# Minibinder substitutions against a Coleophoma stress-response A/B barrel domain-containing protein

Target sequence: MADGKVIRVTMFKIPSKADQETILANYLTLSKTQLKDGKPYILSLEAGVAEDDPRSQGFTIVAKSVFKNMDDMKYYDTECAAHEKLKVGNKALGVEGLMTVFYSPSVVAGSA

Starting binder: GITYEELLRRFGNFSSLSAFGIAYERYIRELKKSGASPAEIERAKELLLEIMDIIVARREASSR

Here is the predicted structure of the unmutated complex.
């Protein structure tokens, strides 16, 4: 089955522009060092600064990752050394809050 | 308990990040299986992540 994918979205309340740049650099490092059983396993990783909008409720950084299945997402969550390194780096930043959700897509559609 | 020097000896000489990663995964899983406390597991991770920086830096130097 091709539909085992799990999408993970984490949003951060990081008001400092310098800290926003730092966490994006840390996500870039994560992208280059993520391994499971010695091989890259994250299908897609994107992170960026939220556009200015009052509905964003103070969230300033969004990271989206895609995994082949729930097992890989759970490995990322609790076992991945590269992700642990990111979490350690986040402790030095002015993170005022975060939200993480993960899900398997139920609706998939596209126009282009 | 486990020390940085002991872990550096065991993990600091890997020639690739891939080999380090496999060893890291096995070590943490074995530590959990042996009944190590959450605090002991977190300390081991902290020390190994510092050692990972050495492996990453070595790889980056070799790539340039």
């Amino acid at each position: 089955m091709a539909d085992g994918k799990v999408i993970r979205v984490t949003m951060f309340k990081i008001p400092s522009k310098a800290d926003q740049e730092t966490i994006l650099a840390n996500y870039l490092t994560l992208s280059k060092t993520q391994l499971k059983d010695g091989k890259p396993y994250i299908l897609s990783l994107e992170a960026g600064v939220a556009e200015d909008d009052p509905r964003s409720q103070g969230f300033t950084i969004v990271a989206k990752s895609v995994f082949k299945n729930m097992d890989d997402m759970k490995y990322y969550d609790t076992e991945c050394a590269a992700h642990e390194k990111l979490k350690v780096g986040n402790k030095a930043l002015g993170v005022e809050g975060l939200m993480t959700v993960f899900y398997s897509p139920s609706v998939v559609a596209g126009s282009a | 308990g486990i020390t940085y020097e002991e872990l550096l000896r065991r993990f600091g000489n890997f020639s690739s990040l891939s080999a380090f990663g496999i060893a890291y995964e096995r070590y943490i899983r074995e530590l959990k299986k042996s009944g190590a406390s959450p605090a002991e597991i977190e300390r081991a991770k902290e020390l190994l992540l510092e050692i990972m920086d050495i492996i990453v830096a070595r790889r980056e130097a070799s790539s340039r």

The site combines a target loop (L35 to G38) with neighboring helical surfaces. Binder helix 2 lies against T33, the loop, Y75 and E79, while helix 3 meets A81, E84 and K85. All structures, and all verdicts on whether binding improves, weakens or holds, are computed rather than measured. Each mutant is built from and compared with the parent, the best design so far.

## L49V+M52F+D53N+I55V

This mutant ranks far lower than the parent. In helix 3 of the parent, L49 rests against target A81, E84 and K85, and D53 forms a salt bridge with K85; M52 only grazes the target, and I55 has no stable contact. Neutralizing D53 removes a charge pair, but the mutant cannot be placed reliably, so the cause stays open.

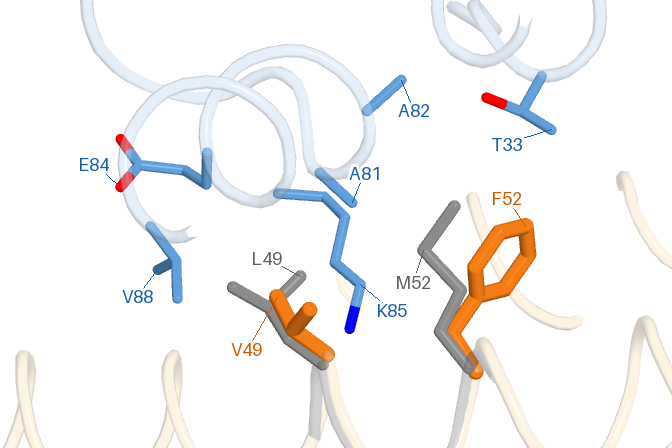
L49V and M52F overlaid on the parent's pose near target A81, E84 and K85, with old side chains gray, new ones orange and target residues blue. In every panel, a dashed line is a polar contact in that particular model; the text counts only contacts that most of the models share.

## E25Q+L49V

The pair ranks lower. Binder E25, in helix 2, hydrogen-bonds to target Y75 and the D37 backbone, close to D37's negative charge. Glutamine should ease that repulsion, while valine shortens the side chain at 49. No dependable pose shows what either actually does.

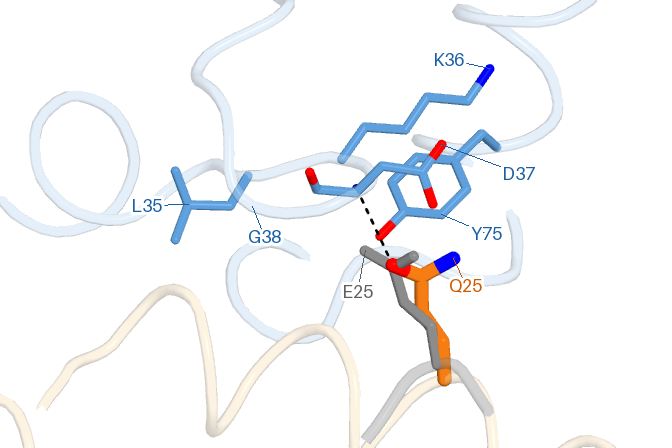
E25Q beside target D37, G38 and Y75.

## S18Y+R29H+M52V+R59Q

The ranking falls sharply. Three polar links in the parent are at stake: binder S18 to the target G38 backbone, R29 to E79, and R59 to the K32 backbone. Mostly neutral histidine is probably a poor partner for E79, though the new contacts are uncertain.

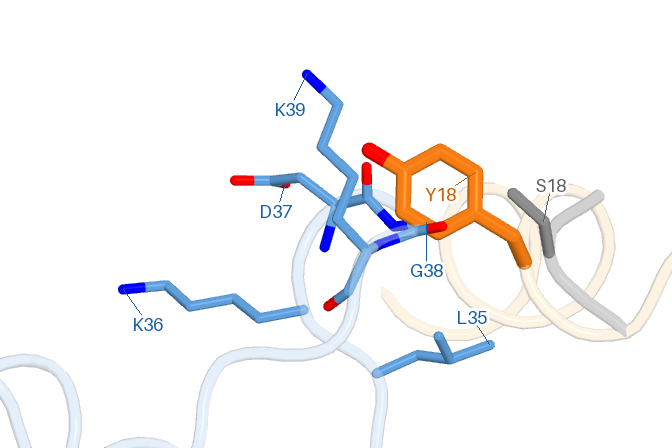
S18Y overlaid on the parent's pose at target loop residues L35 to G38.

## S18R+E25Q

Together these rank far lower. Both helix 2 positions hydrogen-bond to the target loop's backbone in the parent. The substitutions add bulk and make this face more positive, but yield no trustworthy complex to explain the drop.

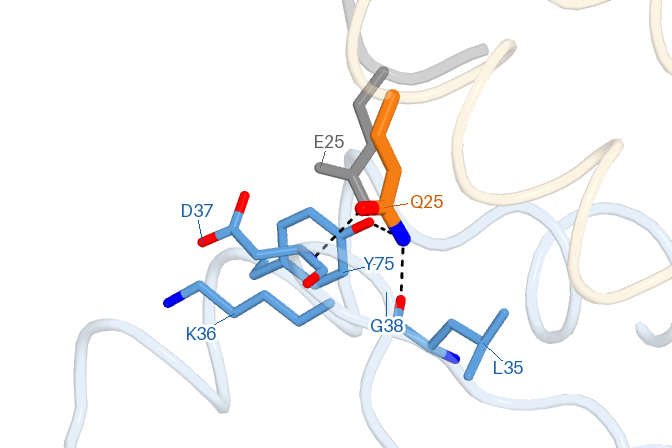
E25Q facing target K36, D37 and Y75.

## L17V+K45R

This mutant also lands far below the parent, with its placement unresolved. Binder L17 sits against target T33 and L35, and binder K45 pairs with E84. Arginine keeps the charge, so valine's shorter reach is a plausible cause, though it is not tested alone.

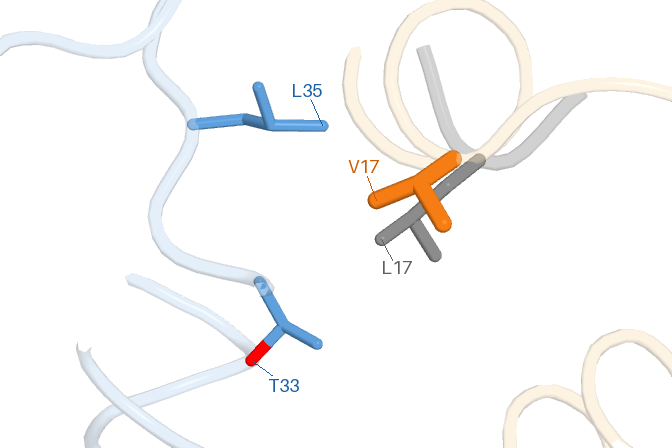
L17V superimposed on the parent's pose near target T33 and L35.

## E25Q+R26D+M52F

The result is a far lower rank and no reliable pose. Binder R26 has no lasting target contact, yet aspartate there adds negative charge to a helix facing acidic D37 and E79. That possible cost cannot be separated from the changes at 25 and 52.

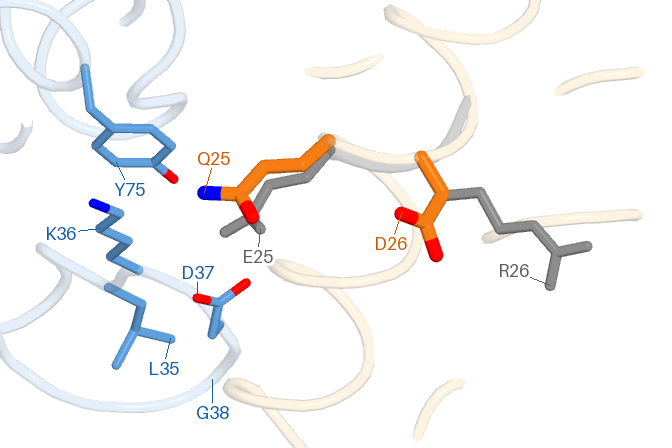
E25Q and R26D overlaid on the parent's pose near target D37 and Y75.

## L17I+L49V

These substitutions rank far lower, leaving the starting design as parent. Each replaces an interface leucine with a beta-branched residue, which keeps the hydrophobicity but alters shape and suits a helix less well. Disturbing both patches at once may be costly, although the model cannot settle on new contacts.

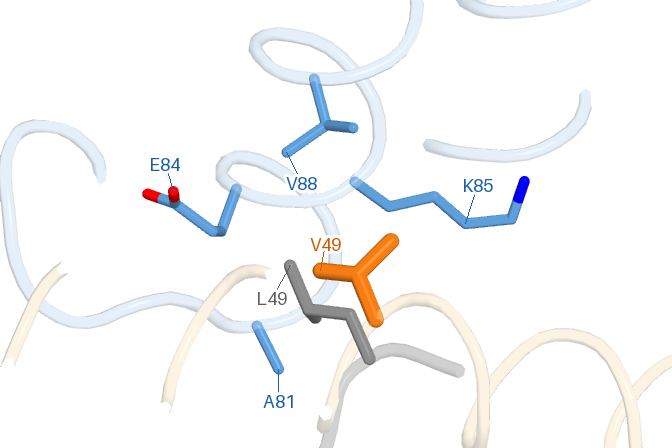
L49V near target A81, E84, K85 and V88.

## G21S+R29K

This mutant ranks higher and becomes the parent. Binder G21 has no consistent contact, whereas S21 rests against target L35. K29 loses the arginine's salt bridge to target E79, and binder K45 stops packing against E84. Serine is the likelier contributor, perhaps filling a small gap and steadying helix 2, but its effect is not isolated.

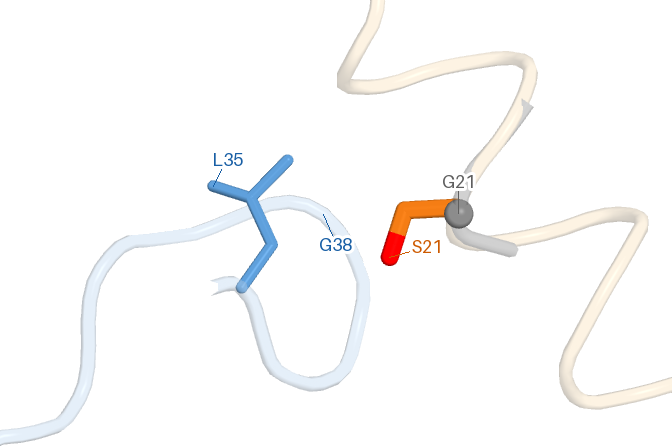
G21S next to target L35 and G38.

## E25Q+L49V+M52F

The rank rises, and all three are carried forward. Binder Q25 keeps the hydrogen bonds to target Y75 and the D37 backbone, and replaces repulsion from D37 with another hydrogen bond. V49 trades target A81 for V88 while keeping E84 and K85. Where M52 meets only A81, F52 spreads across T33, A81, A82 and K85. Binder Y24 and K29 now engage E79, while K45 loses its salt bridge.

E25Q+L49V ranks lower on the starting design, so its value seems to depend on context: the phenylalanine ring, the inherited G21S+R29K, or both.

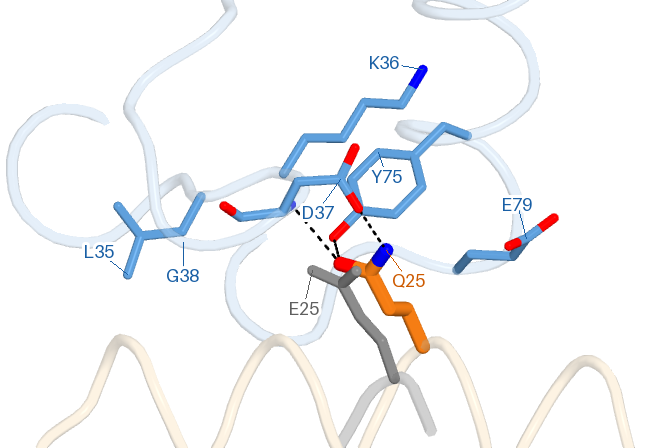
E25Q among target D37, Y75 and E79.

## L17F+F52H+D53G+R59H

This set ranks far lower and cannot be positioned with confidence. Histidine makes binder position 52 more polar over target A81 and A82. Glycine removes the salt bridge to K85 and may loosen helix 3, while F17 could crowd T33 and L35. R59 has little contact left to lose.

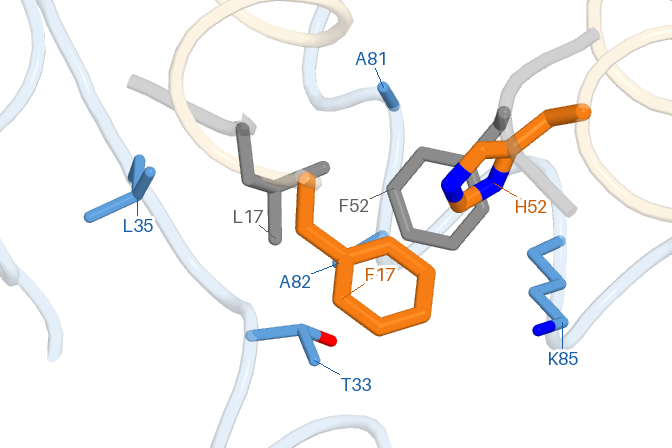
F52H and L17F near target T33, L35, A81 and A82.

## S18R+K29R+R59E

A higher rank makes this the new parent. Binder R18 still lies against target G38 but lacks serine's backbone hydrogen bond. R29 pairs with E79 just as lysine does, and position 59 gives up its faint contact with target K32 and T33. These contacts do not explain the gain.

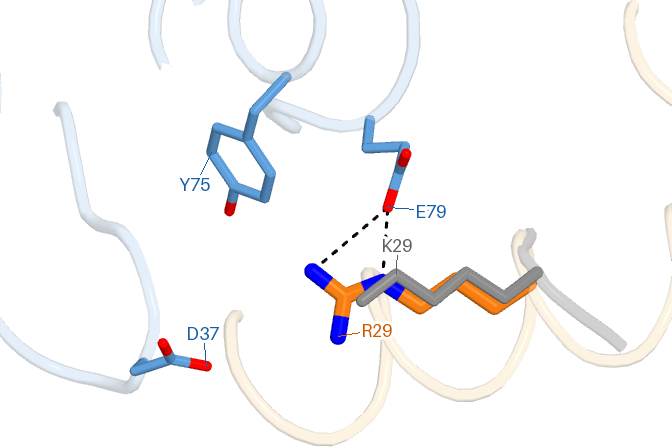
K29R beside target D37, Y75 and E79.

## K32R+D53N+I55V+V56L

The mutant ranks higher and is kept. Binder R32 retains the salt bridge to target E79 and adds packing there, giving up a hydrogen bond to T78. N53 holds K85 by a hydrogen bond instead of a charge pair. V55 makes no stable contact, and L56 only brushes T29 and T33. Elsewhere, binder F20 gains A81 and L17 loses L35. Closer packing around E79 and A81 may account for the improvement.

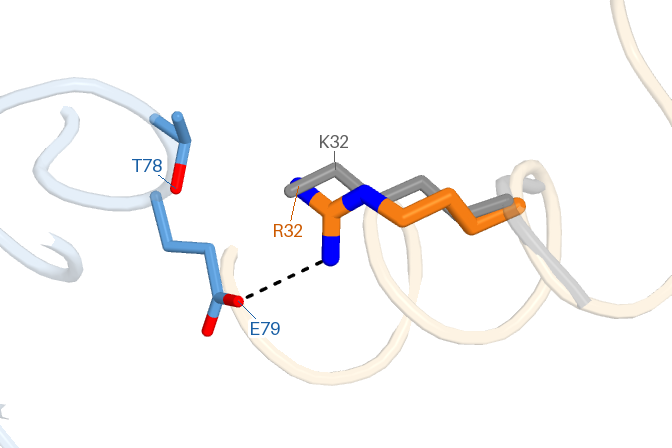
K32R next to target T78 and E79.

## Q25E+N53D+L56M

The ranking is essentially unchanged, so the parent stays. Binder E25 brings back the repulsion from target D37, D53 restores the K85 salt bridge, and M56 remains marginal. Binder S21 adds a hydrogen bond to the L35 backbone. Gains and losses may cancel, or each may be small.

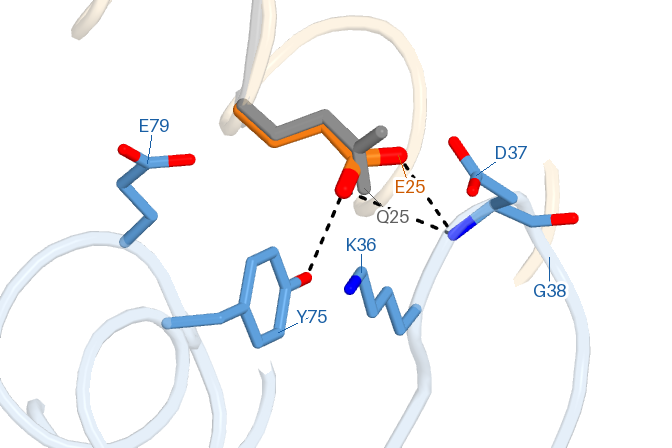
Q25E facing target D37 and Y75.

## F20V+Y24R+F52Y

This combination ranks far lower. Binder V20 no longer reaches target A81. R24 keeps A81 but exchanges tyrosine's packing against E79 for a backbone hydrogen bond. Y52 touches the same residues as phenylalanine. Lost aromatic coverage around A81 is a reasonable explanation, although burying the new hydroxyl could also hurt.

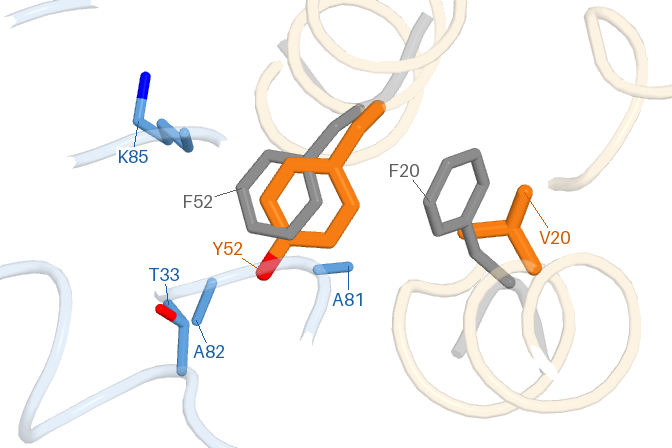
F52Y and F20V around target A81, A82 and K85.

## S21Q+Y24K+F52L+N53P

The mutant drops far below the parent, without a credible pose. It removes two binder rings from target A81 and lengthens the small residue facing L35. Proline cannot supply the hydrogen bond to K85 and probably distorts helix 3. Any of these could contribute.

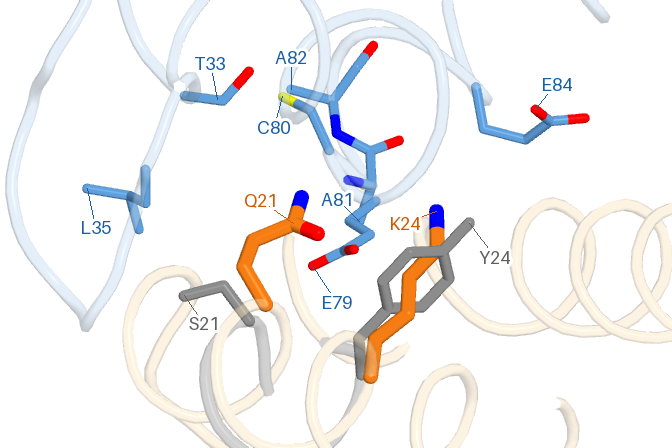
Y24K and S21Q overlaid on the parent's pose near target L35, E79 and A81.

## I22L+R32K+V49L+L56V

These rank far lower, despite their conservative chemistry. Binder L22 keeps target D37 and G38, but K32 leaves E79 for T78, and L49 loses E84. The F20–A81 and Y24–E79 contacts and the Q25–Y75 hydrogen bond also disappear. Binder V56 and L17 gain packing against T33 and L35, respectively, apparently too little to compensate.

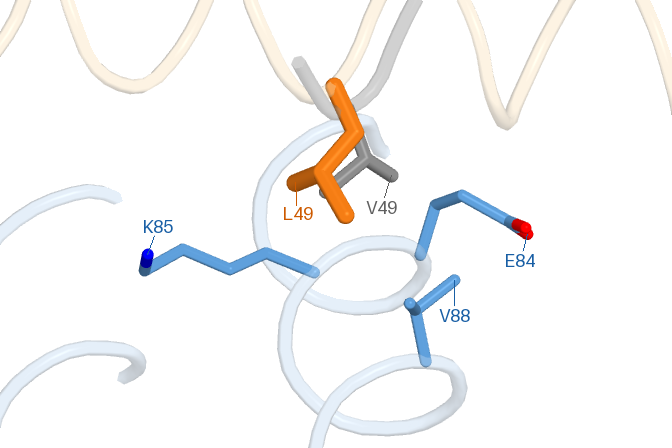
V49L beside target E84, K85 and V88.

## The final design and what the target favors

The best design is the K32R+D53N+I55V+V56L mutant, which also inherits S18R+G21S+E25Q+L49V+M52F+R59E, with position 29 back to arginine. It ranks far higher than the start and has a confidently predicted interface.

Final binder: GITYEELLRRFGNFSSLRAFSIAYQRYIRELRKSGASPAEIERAKELLVEIFNIVLAREEASSR

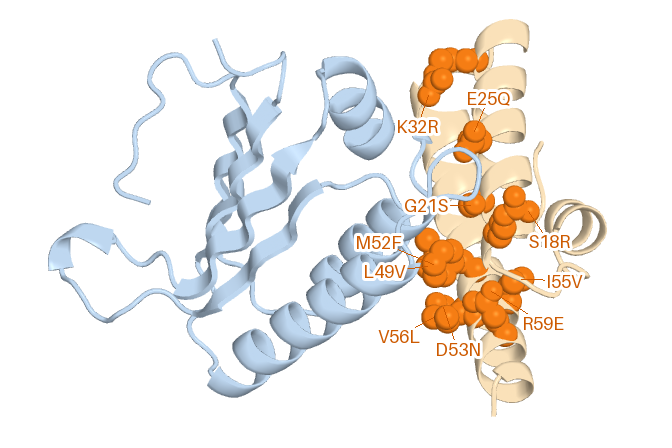
The final complex, with the target pale blue, the binder pale orange and side chains that differ from the start as orange spheres.

The predictions favor aromatic binder residues F20, Y24 and F52 around target A81, with V49 reaching V88. Along the target's T33 to G38 stretch, they favor hydrophobic L17 and I22 and a small serine at 21. Binder Q25 supplies hydrogen bonds to D37 and Y75, arginines at 29 and 32 pair with E79, and position 53 offers K85 a polar partner. Acids at 25 and 53 rank about as well as amides when introduced together with L56M.

Lower-ranked mutants suggest avoiding replacement of L17, loss of the aromatic rings, loss of charge pairing with E79, and glycine or proline within helix 3. These preferences are inferred from grouped substitutions, and the same side chain can fare differently with different neighbors.